The target is the bacterial sulfurtransferase TusA: MKIDQTIDIEKEHRSMKIDQTIDCIGVFCPMPIIKTKLALDVMKSGEVLEILADDAGFEKDLPAWCSSSGEKFIEIKKEGSTIKGYVMKK

The starting binder is a nanobody, numbered sequentially along its chain: QLQLVESGGGLVQAGGSLRLSCTASGSTLNMGWFRQGPGKEREFVASIFVPSGTTYYADSVKGRFTISRDNAKNTLYLQMNSLKSEDTAVYYCAAIRGDDFDGEYPHWGKGTRVTVSS

Predicted complex (target, then binder):
């Protein structure tokens, strides 16, 4: 039983390991995307970047930018007015 | 060097309409319109994020102005309806390229003048 619970916990941590977080709260378009690009430029392939933003447009801009730039969009999570974006460095 | 060339400014009566254009000499990540009225600081009017097409407007123009872009021609438009005397200003096209470092608009046109008479 403990081994099964431990395995489940490890799977959750492996599926959403955050390697870097950048804070773009109070920052408006296009700065959250520019900061995202700059952070990804110094990251290793397979690493995950978390971006915190509160510009409503970010939810739409991030996946569109990832599609055009070739970076891997993971998801958007919303917590109140905060938009959390997740991108994997290819 | 990215070049931005505005056109479409002129004299118009209050309640009228004008359409401004701005042609960019190369690709852009974000394009916008700013304006500077007599004795005022330059202020944001509207912008568009090129990859998503998402648009942003200053509260003072929301519902009256529409920003749009022809991606094939690298041309930005501002349709200005229901013009008021307070819209009198020099309108500047501005842009950010994808390789710019800080997100402040480093590329500016020379501006086109809009005068709204009562």

Every structure and binding outcome here is predicted by computation, and none is measured.

What happens with N30A, which trims the binder's Asn30 where it rests against the target's Pro30? Predicted affinity falls, and the starting design remains the baseline, the best so far. Ala30 still meets Pro30, while the binder's Leu29 gains target Ile34 and its Phe101 gains target Met31 and Ile34. These added contacts do not explain the loss.

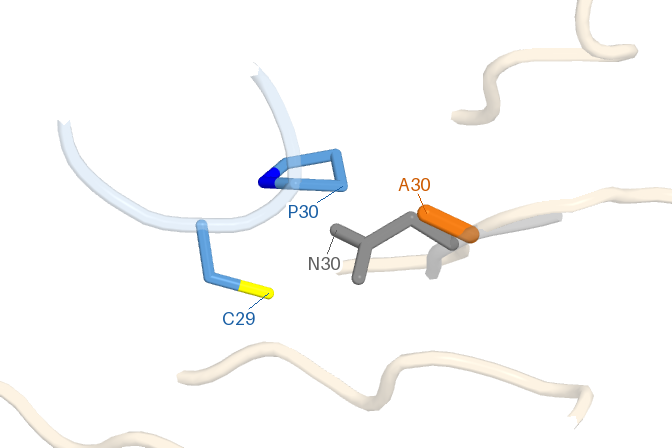
N30A beside target Cys29 and Pro30, with the old side chain gray, the new one orange and target residues blue. Dashes in these pictures mark polar contacts in a single prediction; some don't hold up in repeat predictions, and the text doesn't count them.

The binder's Glu104 has no stable contact with TusA, so what does E104F do? The design ranks about the same, and the swap is set aside. Phe104 finds no lasting partner either, which may be why it matters little, although binder Ser52 loses touch with target Lys60.

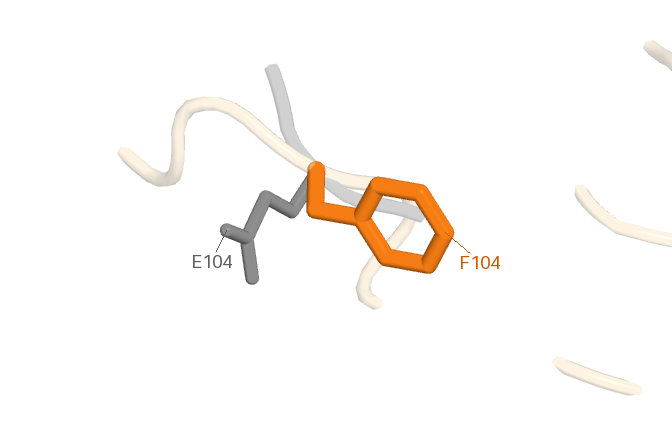
E104F, with no target residue near enough to draw.

How does I96E fare, given that binder Ile96 lies against the target's Pro30 and Ile34? It ranks worse and is dropped. Glu96 only grazes Ile34, probably because a carboxylate gains little by leaving water for a nonpolar surface.

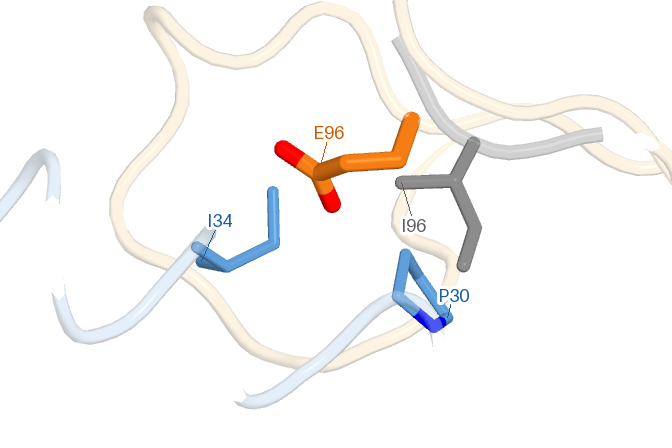
I96E with target Pro30 and Ile34.

What if N30D turns the binder's amide beside target Pro30 into an acid? Predicted affinity falls, so the baseline stands. Asp30 keeps the contact and has nearly the same shape, suggesting that its charge is the drawback.

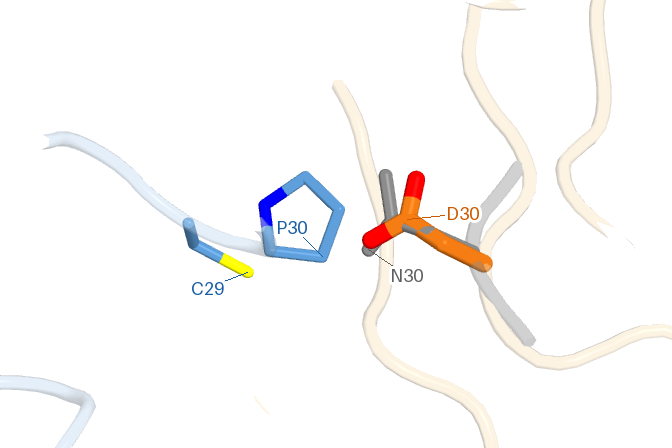
N30D near target Cys29 and Pro30.

What comes of combining N30A, Y56R and E104F? In the baseline, binder Asn30 touches target Pro30 and Glu104 has no steady partner, while binder Tyr56 lies against target Cys29, Asp55 and Gly57 and hydrogen-bonds to Asp61. Predicted affinity rises, and all three swaps enter the baseline.

Arg56 keeps the Cys29 contact and forms salt bridges with Asp55 and Asp61. Ala30 stays on Pro30, and Phe104 remains unengaged. A positive charge plausibly suits this acidic patch, and neither companion swap helped alone. However, Y56R is not tested by itself, so the gain may depend on the combination.

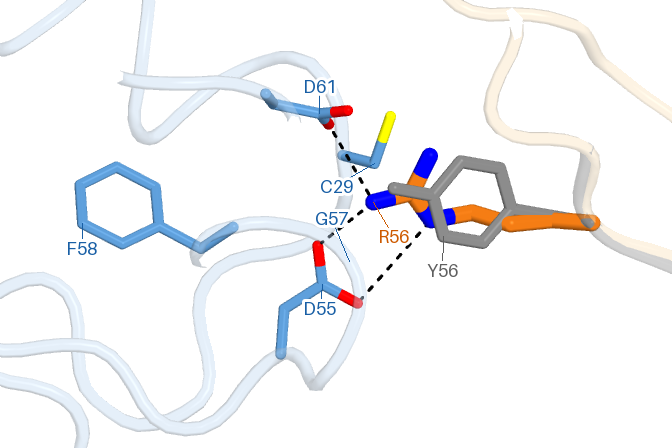
Y56R among target Cys29, Asp55, Gly57, Phe58 and Asp61.

Binder Phe101 leans on the target's Leu38, so what follows from F101M? The ranking hardly moves, and Phe101 stays. Met101 reaches the same leucine, suggesting that a flexible hydrophobic chain can stand in for the ring.

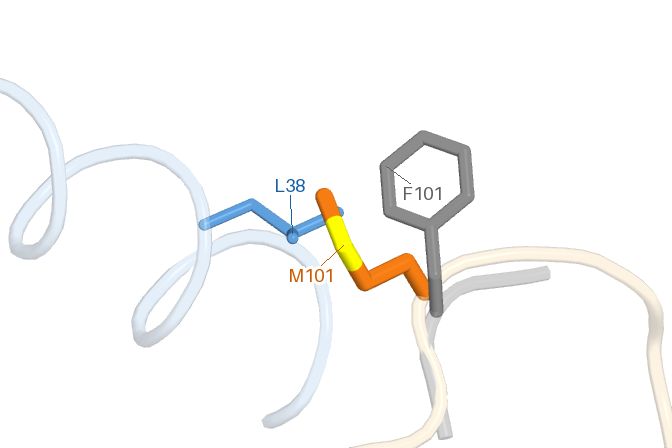
F101M beside target Leu38.

What does G98A do to a binder glycine that just brushes the target's Lys37? Predicted affinity is about level, and the swap is not kept. Ala98 makes no stable contact. Binder Phe101 gains Lys37 while Arg56 loses its salt bridge to target Asp55, changes that may offset each other.

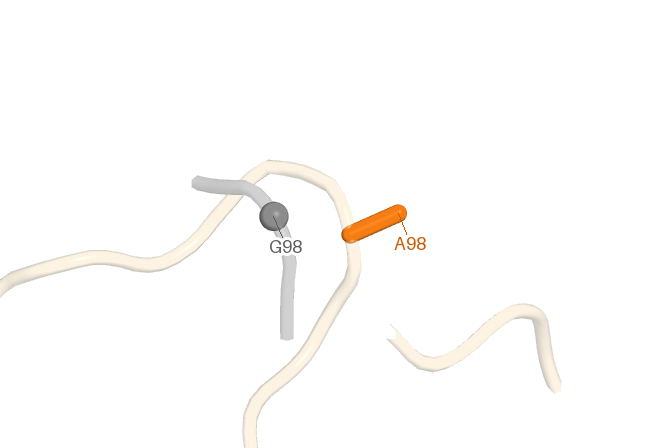
G98A, with no target residue within drawing range.

Binder Phe49 sits among the target's Pro30, Ile33, Asp61 and Trp65, so what happens when F49Y adds a hydroxyl? The design ranks far worse and is discarded. No reliable binding pose emerges, leaving no contacts to inspect. A snug, largely nonpolar site may lack room for the hydroxyl.

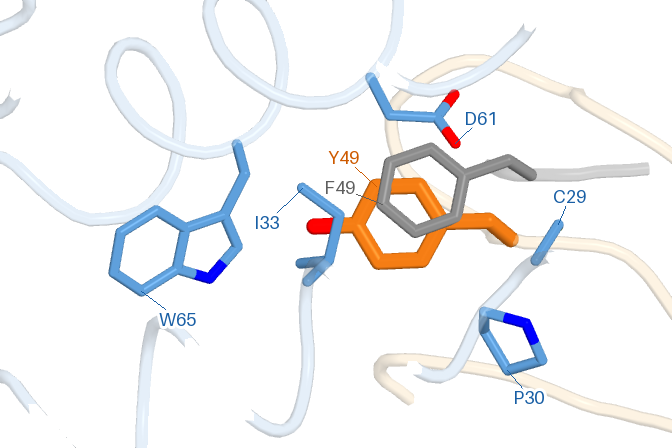
F49Y amid target Cys29, Pro30, Ile33, Asp61 and Trp65.

And F49W, which offers those same target residues a larger ring system? Predicted affinity falls sharply, and Phe49 is retained. Again the binder cannot be placed with confidence. Both replacements are bigger than phenylalanine, which points to a size limit.

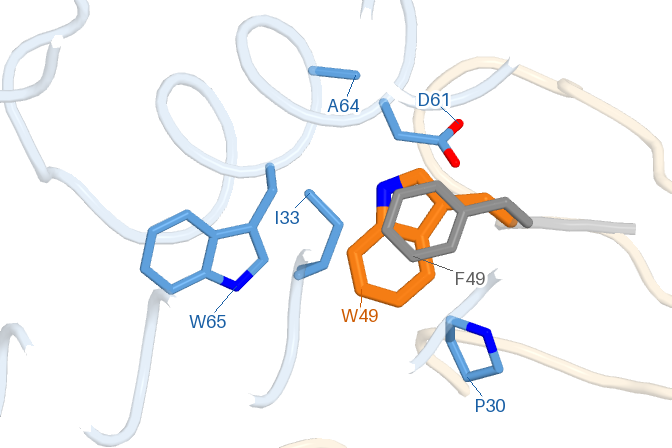
F49W amid target Pro30, Ile33, Asp61, Ala64 and Trp65.

How does D100M play out where binder Asp100 skims the target's Ile34? This step ranks worse and is left behind. Met100 makes no lasting contact despite being hydrophobic. Aspartate may help shape the binder's loop, but the contacts offer no clear cause.

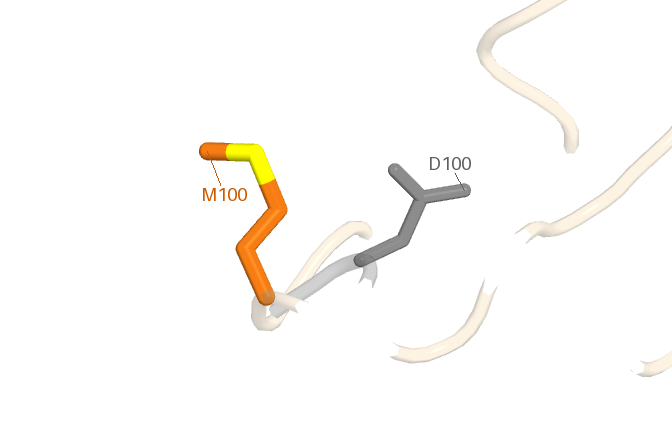
D100M, with no target residue close enough to show.

Binder Thr54 hydrogen-bonds to target Asp61, so what is the effect of T54H? Predicted affinity falls, and threonine stays. His54 preserves the bond and adds contact with target Gly57, so lost contacts are not the explanation. Perhaps the bulkier ring is harder to accommodate.

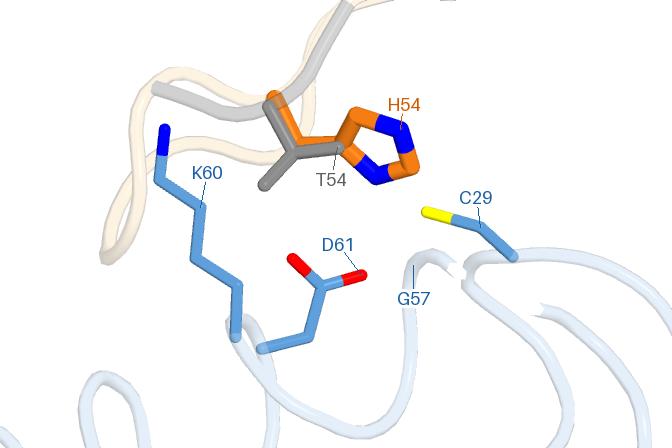
T54H with target Cys29, Gly57, Lys60 and Asp61.

What about G103S, at a binder glycine in faint contact with the target's Met31? The design ranks better and becomes the baseline. Ser103 touches Met31 just as faintly. Serine is less flexible than glycine and might steady the loop, though the contacts do not show why it helps.

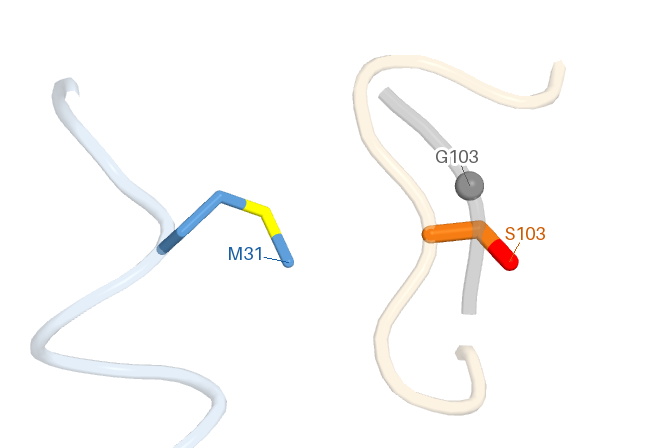
G103S beside target Met31.

What results from I96F, D102M and Y105Q together? Binder Ile96 and Tyr105 both touch target Pro30, while binder Asp102 forms a salt bridge with target Lys35 and lies against Leu38. Predicted affinity is little changed, so the baseline holds.

Phe96 spreads over target Pro30, Met31 and Ile34, whereas Met102 and Gln105 have no steady partners. The binder's Phe49, Phe101 and Phe104 gain target Cys29, Lys37 and Ile34, respectively. New packing may balance the lost interactions, but the swaps cannot be judged separately.

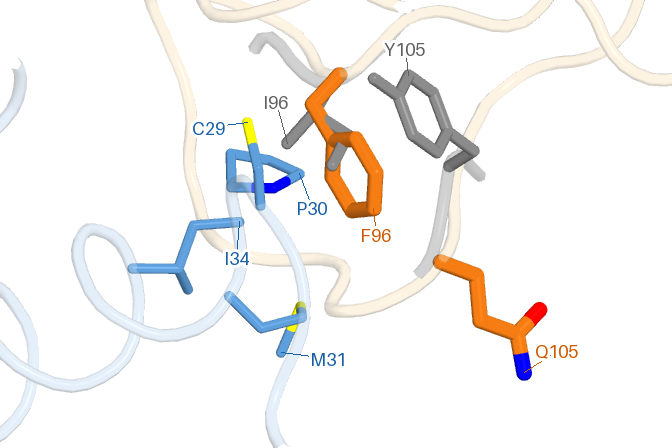
I96F and Y105Q with target Cys29, Pro30, Met31 and Ile34.

With Ser103 in place and binder Gly98 still brushing target Lys37, how does G98A fare? Predicted affinity rises, and the swap joins the baseline. Ala98 itself has no stable contact, but binder Phe101 gains target Ile34 and a backbone hydrogen bond to Lys37. Binder Phe49 picks up target Cys29, while Arg56 loses its salt bridge to target Asp61. Since this swap was neutral before, Ala98 and Ser103 may together favor a loop shape that seats Phe101 better.

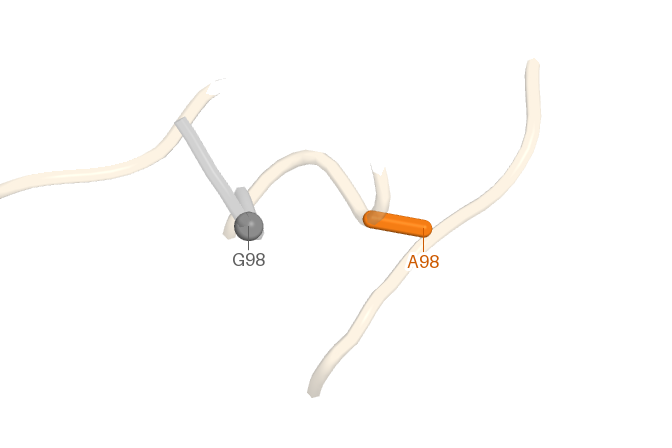
G98A, with no target residue near enough to appear.

What do L29V, A30W and F101V do as a set? Binder Leu29 grazes target Trp65, and Ala30 rests on target Pro30. Binder Phe101 covers target Ile34, Lys37 and Trp65, with its backbone bonded to Lys37. The variant ranks far worse and is dropped. It has no dependable pose. Crowding by tryptophan and loss of the Phe101 ring are both plausible causes, but no single swap can be blamed.

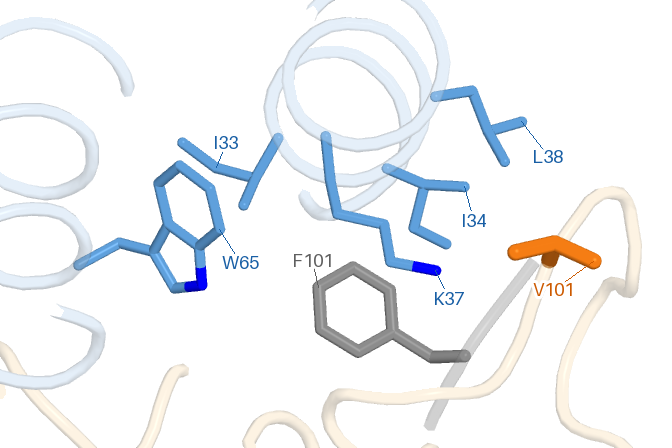
F101V overlaid on the earlier design's pose, with target Ile33, Ile34, Lys37, Leu38 and Trp65.

Binder Ser52 touches the target's Lys60 and hydrogen-bonds to Asp61, so where does S52L lead? Predicted affinity falls steeply, and serine is kept. The model finds no convincing placement, probably because leucine adds bulk and removes the hydroxyl that can bond to Asp61.

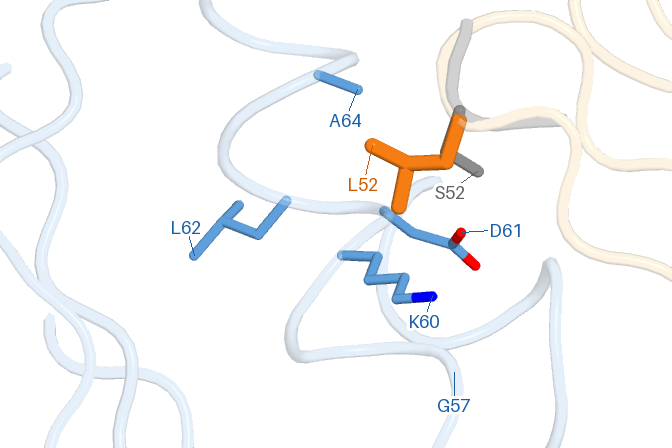
S52L overlaid on the earlier design's pose, with target Gly57, Lys60, Asp61, Leu62 and Ala64.

The best design carries N30A, Y56R, G98A, G103S and E104F, ranks far better than the start and has a confidently predicted interface: QLQLVESGGGLVQAGGSLRLSCTASGSTLAMGWFRQGPGKEREFVASIFVPSGTTRYADSVKGRFTISRDNAKNTLYLQMNSLKSEDTAVYYCAAIRADDFDSFYPHWGKGTRVTVSS

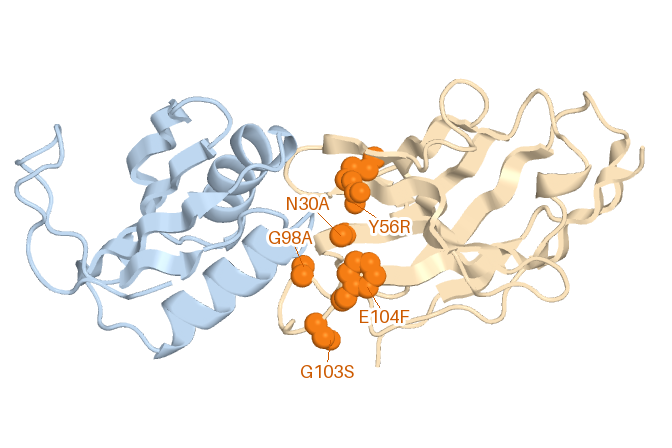
The final complex, with the target pale blue, the binder pale orange and side chains that differ from the start as orange spheres.

Against TusA, the predictions favor nonpolar cover around the target's Pro30 and the neighboring helices. Binder Phe49 fits among target Cys29, Pro30, Ile33, Asp61 and Trp65. The binder's Ala30, Ile96, Phe104 and Tyr105 also gather on Pro30, and its Pro51 meets target Ala64 and Trp65. Binder position 101 suits a sizable hydrophobic side chain, lying over target Ile34, Lys37 and Trp65, with Ala98 and Ser103 favored together in its loop.

At target Asp61, the predictions favor small hydrogen-bonding partners, the binder's Ser52 and Thr54. Binder Arg56 ends up against target Phe28 and Cys29 without its salt bridges, so those appear dispensable. The binder swaps to avoid are larger rings at 49, bulky residues at 52 or 54, acids at 30 or 96, methionine at 100, and the combination of L29V, A30W and F101V.